# Fitting a nanobody to the strands and loops of a PRC-barrel protein

A surface that mixes hydrocarbon with amides, hydroxyls and charges poses a double problem: a binder must cover the nonpolar groups while replacing the hydrogen bonds that buried polar groups would otherwise make with water. The site considered here, on a PRC-barrel domain-containing protein from Flavobacteriaceae, is such a surface, with largely aliphatic strand residues beside polar loops. All structures and effects on binding below come from computational prediction, not from experiment.

Target sequence: MDTKQRNLYRLDELSDYKIASNYSDVRGWKIVDADNRTIGTIDNLWVNKDMQRVIYLDVKVDKKLIEDGRKEVHDAIAYDNGKEFVYKDGDSHIIIPIGSVNINKDTKIVMANSIGYDTFRNTSRYNSQDKFDRNYERNVMRSYYPSNDPEFYDSDDDKFYNRREFENHL

Starting nanobody: EVQLVESGGGLVQPGGSLRLSCAASGGTISRSIMGWFRQAPGKEREFVAAILQSGEITAYADSVKGRFTISADNSKNTAYLQMNSLKPEDTAVYYCAKLNSGNSYDWGQGTLVTVSS

The two are predicted to dock like this:
Amino acid sequence: MDTKQRNLYRLDELSDYKIASNYSDVRGWKIVDADNRTIGTIDNLWVNKDMQRVIYLDVKVDKKLIEDGRKEVHDAIAYDNGKEFVYKDGDSHIIIPIGSVNINKDTKIVMANSIGYDTFRNTSRYNSQDKFDRNYERNVMRSYYPSNDPEFYDSDDDKFYNRREFENHL
Amino acid sequence: EVQLVESGGGLVQPGGSLRLSCAASGGTISRSIMGWFRQAPGKEREFVAAILQSGEITAYADSVKGRFTISADNSKNTAYLQMNSLKPEDTAVYYCAKLNSGNSYDWGQGTLVTVSS
């Protein structure tokens, strides 16, 4: 079990930091797949503060994608004694690696050309109030890139994020 | 191949309104990102507005927000640009565009809008 809990921060948590001027700040932009199916809205950016790199888009999933996909099973009461809330629609988020998308600066629409709607429909969500761990990252990245060598997912941050999927071209 | 034909341009006084139309043939626009761009004399073509109707997504350049509204009518395969509160700086040839993969565009021939007293 990976015990590193706070390697990533939402950029909004970091009041002294901003996106460097030679990159696009895509927060608030809509994201679609290659067939122009709506995935959601980029709510925030996940950054690795030590590396000073944007790693993931924090995407609030579109309601239709939730309705079309397999509902995530959130029975927090059944799994975690004392939990009094469950996952609800409209508060579901997914991560998308910053290097897995292209942008159109004119329309301000982000395009996930290499990952399809059906993959996102079946991707595990997290709540906007929560953080995720390395196991969530591994599971999502395996879903997005099933052909990648699985041993890369066991490396530390320097190697884990040193891949084409994490190169910021925005 | 999609063919785009703009109409509705003309001469209008400052503060006036115009509605531009972009009729598409050779393909449907309902699942396409449709946009409007404009080019003033001696300037580069600039983005005005875009719509992806199937995803209920609209986008606007800051210079036109609150004044221009993009829409589409799937039954007529036509995109529209409602331009209100027109200013002299809105004078340009307006082009309809369809965004393709790889950030390329199919373009219409353009329609001239002149805002002048």
């Amino acid at each position: 079990m990976d015990t590193k809990q706070r390697n990533l921060y939402r950029l909004d948590e970091l009041s002294d930091y901003k996106i460097a001027s030679n990159y696009s700040d895509v927060r608030g932009w809509k994201i679609v797949d290659a067939d122009n199916r709506t995935i959601g809205t980029i709510d925030n950016l996940w950054v690795n503060k030590d590396m000073q790199r944007v790693i993931y888009l924090d995407v609030k999933v579109d309601k239709k994608l939730i309705e079309d996909g397999r509902k995530e099973v959130h029975d927090a009461i059944a799994y975690d004694n004392g939990k009094e809330f469950v996952y609800k629609d409209g508060d579901s988020h997914i991560i998308i690696p910053i290097g897995s998308v292209n942008i159109n600066k004119d329309t301000k629409i982000v395009m996930a050309n290499s990952i399809g709607y059906d993959t996102f429909r079946n991707t595990s969500r997290y709540n906007s109030q929560d953080k995720f761990d390395r196991n969530y990252e591994r599971n999502v990245m395996r879903s997005y890139y099933p052909s990648n060598d699985p041993e890369f997912y066991d490396s530390d941050d320097d190697k884990f994020y040193n891949r084409r999927e994490f190169e910021n071209h925005l | 191949e999609v063919q785009l034909v703009e109409s509705g341009g003309g001469l209008v006084q400052p503060g006036g309104s115009l509605r531009l139309s972009c009729a598409a043939s050779g393909g449907t626009i309902s699942r396409s990102i449709m946009g409007w761009f404009r080019q003033a004399p001696g300037k580069e073509r600039e983005f005005v507005a875009a719509i992806l109707q199937s995803g209920e997504i609209t986008a606007y350049a800051d210079s036109v927000k609150g004044r221009f509204t993009i829409s589409a009518d799937n039954s007529k395969n036509t995109a529209y640009l409602q331009m209100n509160s027109l200013k002299p700086e809105d004078t340009a040839v307006y082009y309809c565009a369809k965004l393709n993969s790889g950030n390329s565009y199919d373009w219409g021939q353009g329609t001239l809008v002149t805002v002048s007293s």

Numbering is sequential along each chain and follows no antibody scheme. Initially, binder I33, L52 and I57, in the recognition loops CDR1 and CDR2, together cover target K30, N36 and I109. Binder L99, N103 and Y105 in CDR3 gather around target N104, while binder F37, F47, A50 and A59 meet the target loop bearing D106 and T107. Each step mutates the template, meaning the best design so far.

## 1. I33Y/L99F

With I33Y/L99F, the nanobody is predicted to bind far more loosely than the starting template, which is kept. Binder I33 originally rests against target N36 and I109, and binder L99 against target N104; the variant cannot be placed reliably. The aromatic rings may be too bulky, although neither can be blamed individually.

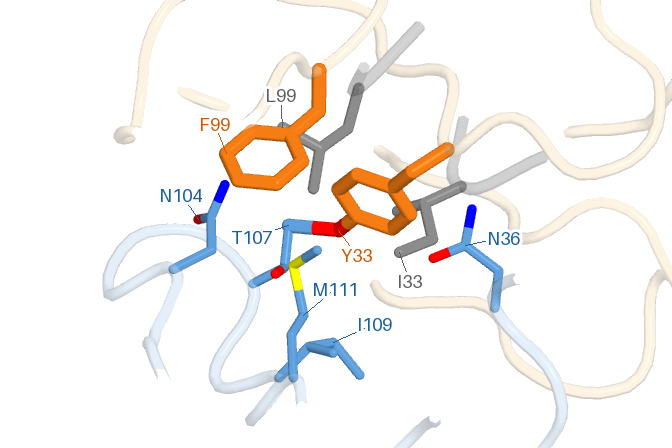
I33Y/L99F near target N36, N104, T107 and I109, with old side chains gray, new ones orange and target residues blue. Only one of the repeated predictions is pictured each time, with dashes for its possible hydrogen bonds; the description keeps to bonds found in a majority of the models.

## 2. S101P

Between S101P and the template, the predicted binding advantage goes to the variant, which becomes the new template. In CDR3, S101 has no persistent target contact, whereas proline grazes target A34 and M111. So light a contact suggests that proline may also help by restricting the loop backbone.

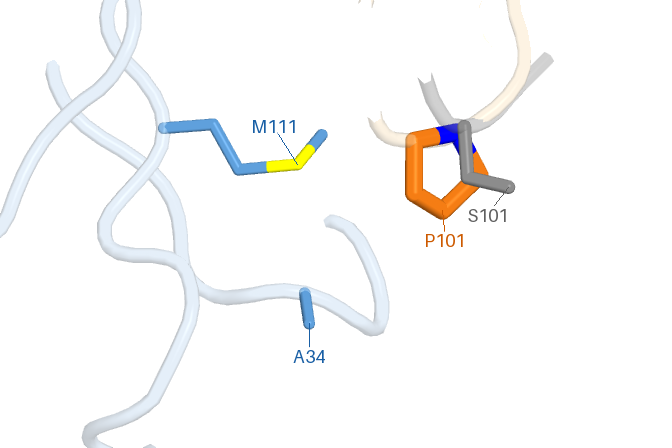
S101P beside target A34 and M111.

## 3. I57E/L99N

Against the target, I57E/L99N is predicted to perform far worse than the template and is discarded. No dependable binding geometry emerges. Binder I57 lies against target K30 and I109, so glutamate might complement the lysine but would bring charge beside hydrocarbon. That possible cost cannot be separated from the polar replacement in CDR3.

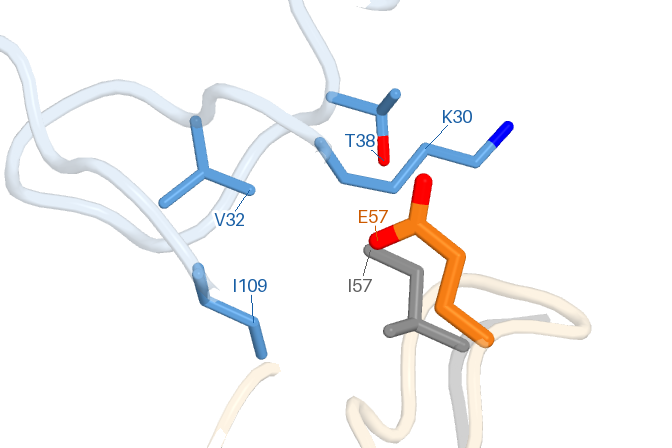
I57E, overlaid on the earlier design's pose, with target K30, V32, T38 and I109.

## 4. S32A/A50S

S32A/A50S strengthens predicted binding, and both mutations join S101P in the template. Binder residue 32 in CDR1 still brushes target N36, and residue 50 in CDR2 still rests on target T107, while binder L52 gains packing against target I109. A subtle reseating may explain the benefit, but neither mutation is tested alone.

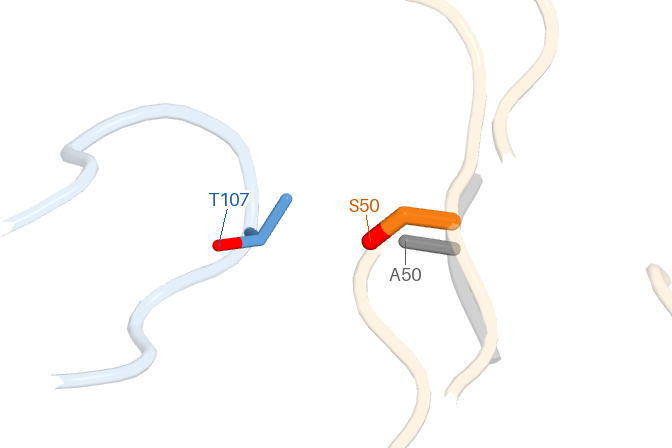
A50S beside target T107.

## 5. A59R

A59R is expected to bind about as tightly as the template and is not adopted. In CDR2, alanine contacts target T107; arginine extends across D106, T107 and K108 and hydrogen-bonds to the D106 backbone. Binder F37 and Y105 also gain contacts with D106. The nearby positive charge of target K108, and the loss of binder L52 packing on target I109, may cancel these gains.

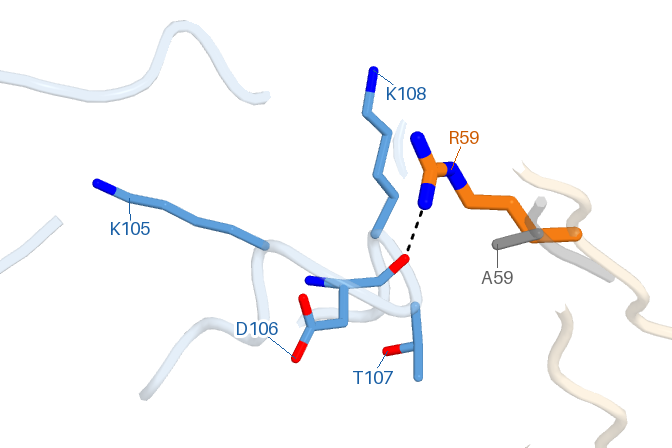
A59R with target K105, D106, T107 and K108.

## 6. I33H/I57V

Comparing I33H/I57V with the template, the computed advantage stays with the template. Binder V57 preserves contact with target K30 and I109, while H33 keeps I109 but trades target N36 for T107. Binder S54 gains hydrogen bonds to target N36 and T38, yet binder N103 loses its bond to target N104. Disturbance of CDR3 may therefore outweigh the additions in CDR2.

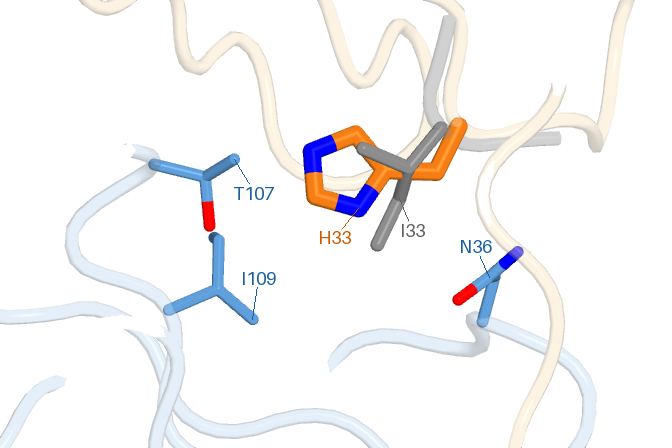
I33H among target N36, T107 and I109.

## 7. G55S

The G55S variant performs on par with the template in modelled binding, so glycine stays. This CDR2 position goes from skimming target T38 to hydrogen-bonding with it. The new bond may merely repay the cost of displacing water.

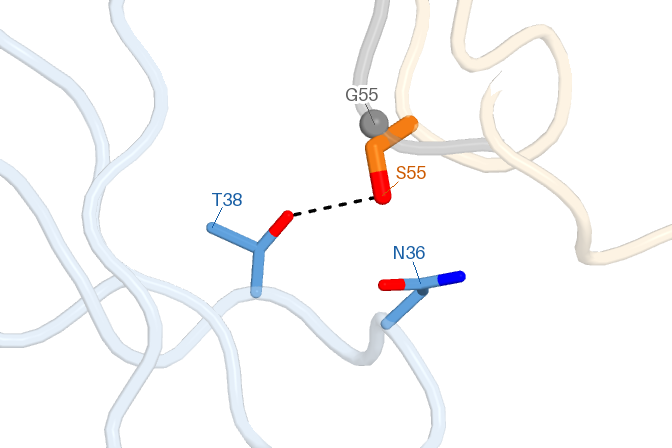
G55S near target N36 and T38.

## 8. L52S

L52S greatly weakens predicted binding and is rejected. In the template, this CDR2 leucine spans target N36 and I109; with serine, the nanobody's placement becomes uncertain. A small hydroxyl side chain presumably cannot replace leucine's nonpolar cover over I109.

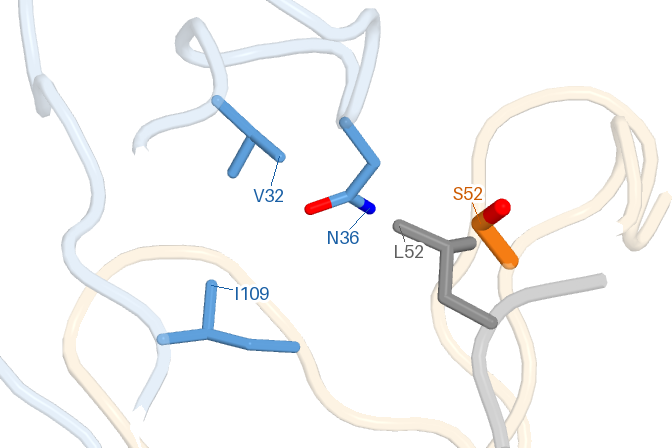
L52S facing target V32, N36 and I109.

## 9. N103I

N103I is predicted to give a looser binder, leaving the template in place. The CDR3 asparagine hydrogen-bonds to the backbone of target I103 and to target N104, against which it also packs. Isoleucine retains only a glancing contact with target I103. Its side chain cannot donate or accept hydrogen bonds, which probably accounts for the loss.

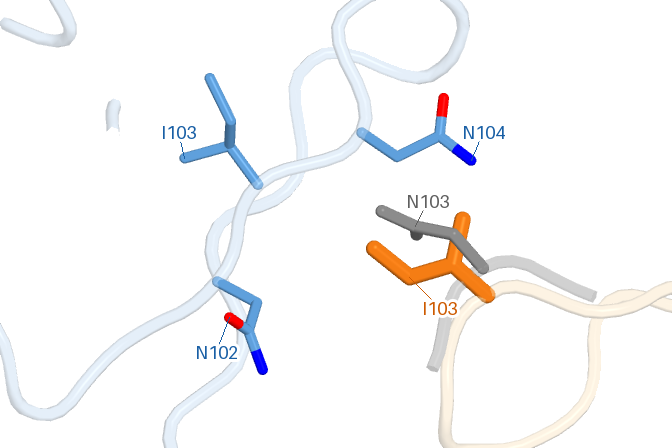
Binder mutation N103I opposite target N102, I103 and N104.

## 10. Y105F

Set against Y105F, the template holds the predicted binding advantage and is retained. Removing the hydroxyl from this CDR3 tyrosine eliminates its hydrogen bond to target N104, which the remaining ring scarcely reaches. The hydroxyl thus appears to make a useful contribution.

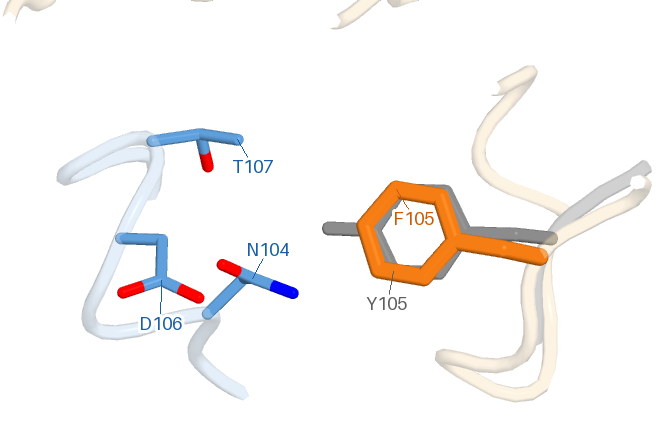
Y105F near target N104, D106 and T107.

## 11. I33N

Against the target, I33N is computed to perform worse than the template and is dropped. Packing of the CDR1 isoleucine on target N36 and I109 gives way to faint contacts with these residues and T107. Binder S54 gains a hydrogen bond to the target N36 backbone, but this apparently cannot replace a fitted aliphatic side chain.

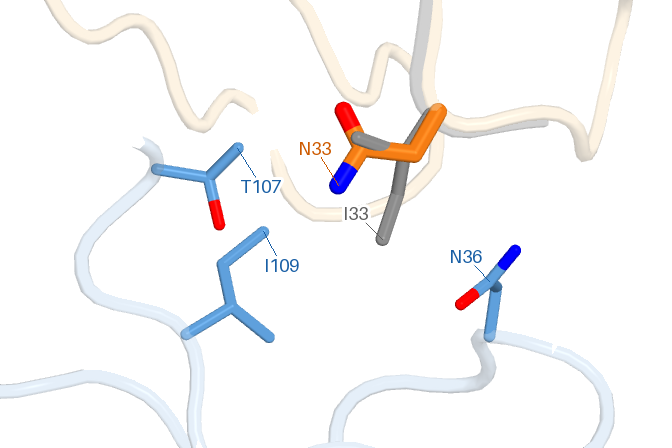
I33N with target N36, T107 and I109.

## 12. A32V/S50Y

A32V/S50Y sharply weakens modelled binding, and the template stands. Binder A32 only brushes target N36 and binder S50 sits against target T107; enlarging both leaves no credible bound arrangement. Crowding by tyrosine is plausible, although valine could also disturb CDR1.

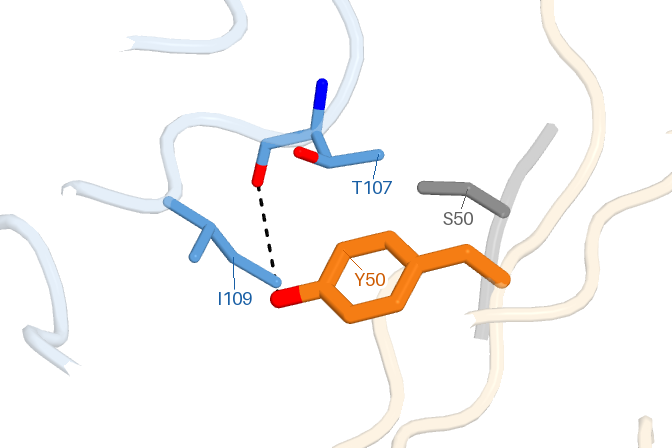
S50Y beside target T107 and I109.

## 13. G55A

G55A is expected to match the template in binding and is not carried forward. Alanine, like glycine, makes only marginal contact with target T38. Together with the serine result, this suggests that the CDR2 position tolerates small residues without rewarding them.

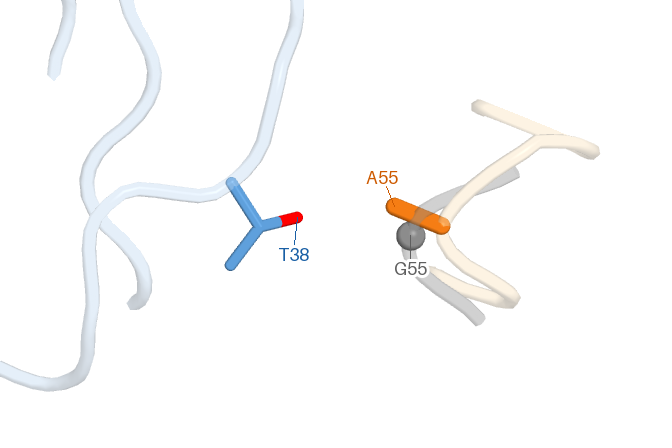
G55A beside target T38.

## 14. R31N/L99D

Between R31N/L99D and the template, predicted binding favors the template by a wide margin. In CDR1, N31 keeps the backbone hydrogen bond to target N36 and removes a positive charge near target R37. Binder L99 lightly touches target N104 and T107, whereas D99 grazes only N104, and binder N103 loses its hydrogen bond to that residue. A poorly compensated carboxylate may unsettle CDR3, though its effect is not isolated.

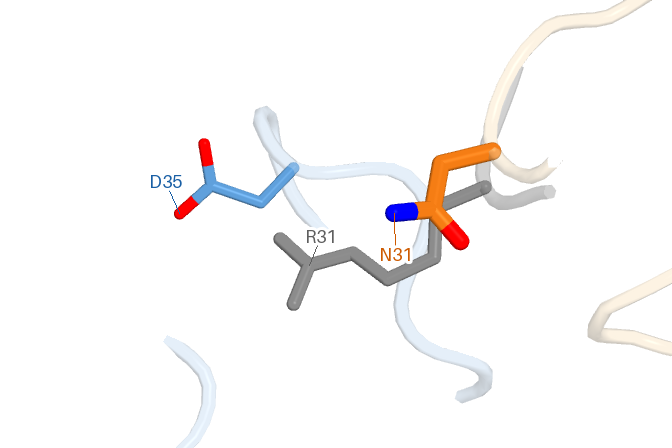
R31N near target D35.

## 15. I57Y/Y105W

The I57Y/Y105W variant is predicted to perform about as well as the template and does not replace it. Binder Y57 maintains packing on target K30 and I109 and adds target K108, including a hydrogen bond to its backbone. Binder W105 gives up the bond to target N104 and leans on T107. Binder L52 also reaches target V32, and binder S54 bonds to target N36 and T38. Gains in CDR2 may offset a loss in CDR3.

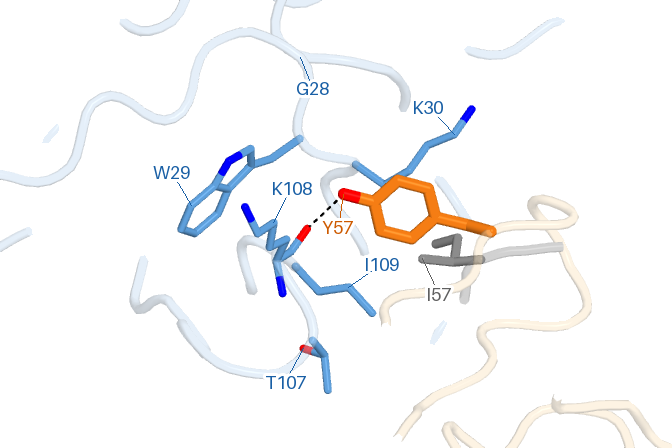
I57Y with target K30, K108, I109 and their neighbors.

## 16. R31S/L99Q

R31S/L99Q weakens predicted binding, so neither mutation is kept. Binder S31 preserves the backbone bond to target N36. Binder Q99 replaces leucine's light contacts with a hydrogen bond to target N104, while binder N103 loses its own. Glutamine may be displacing a better partner, although a contribution from serine cannot be excluded.

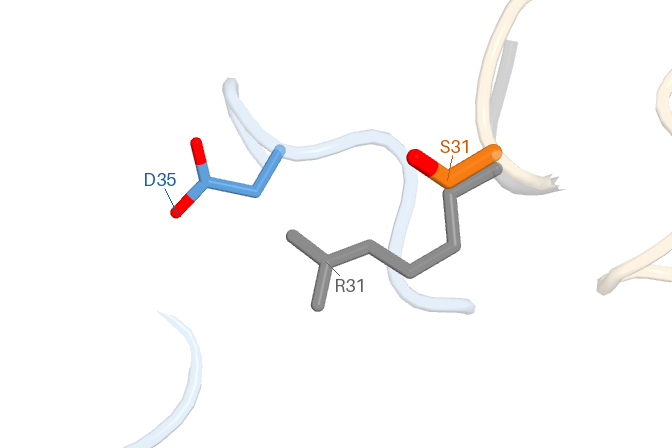
R31S near target D35.

## 17. R31K

R31K is predicted to bind on par with the template, which remains unchanged. Lysine preserves the CDR1 backbone bond to target N36, and the close approach to the like-charged target R37 disappears. That repulsion therefore seems to cost little.

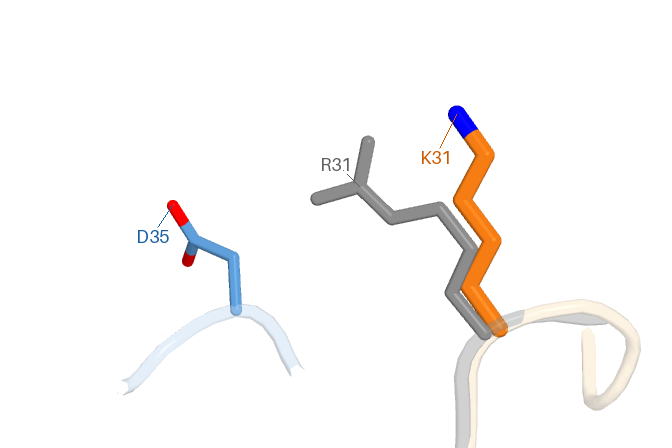
R31K near target D35.

## The resulting design and the preferences of the site

The best design is S32A/A50S/S101P. It is predicted to bind far better than the starting nanobody, and its interface is modelled with confidence.

Final sequence: EVQLVESGGGLVQPGGSLRLSCAASGGTISRAIMGWFRQAPGKEREFVASILQSGEITAYADSVKGRFTISADNSKNTAYLQMNSLKPEDTAVYYCAKLNPGNSYDWGQGTLVTVSS

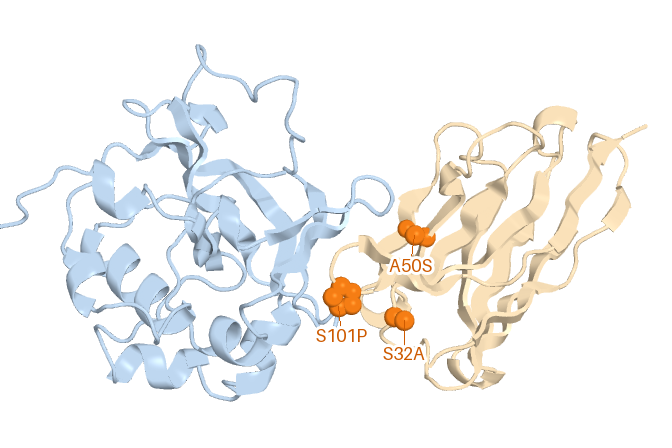
The final complex, with the target pale blue, the binder pale orange and side chains that differ from the start as orange spheres.

The predictions favor a binder that divides its chemistry as the site does. Aliphatic I33 and L52 cover target N36 and I109, with binder I57 extending the cover to target K30. In CDR3, the amide of N103 and the hydroxyl of Y105 supply hydrogen bonds to target N104, and N103 also engages the backbone of target I103. Around these anchors, the favored binder residues are proline at 101 and, as a pair, the small A32 and S50.

Binder positions 31, 55 and 59 accept the single substitutions tried without predicted gain, even when a hydrogen bond is added. The predictions disfavor small polar replacements at 33 or 52, removing the hydrogen-bonding group at 103 or 105 on its own, and enlarging 32 and 50 together. Every variant that replaces binder L99 also fares worse, always alongside another mutation, so leucine remains the cautious choice there.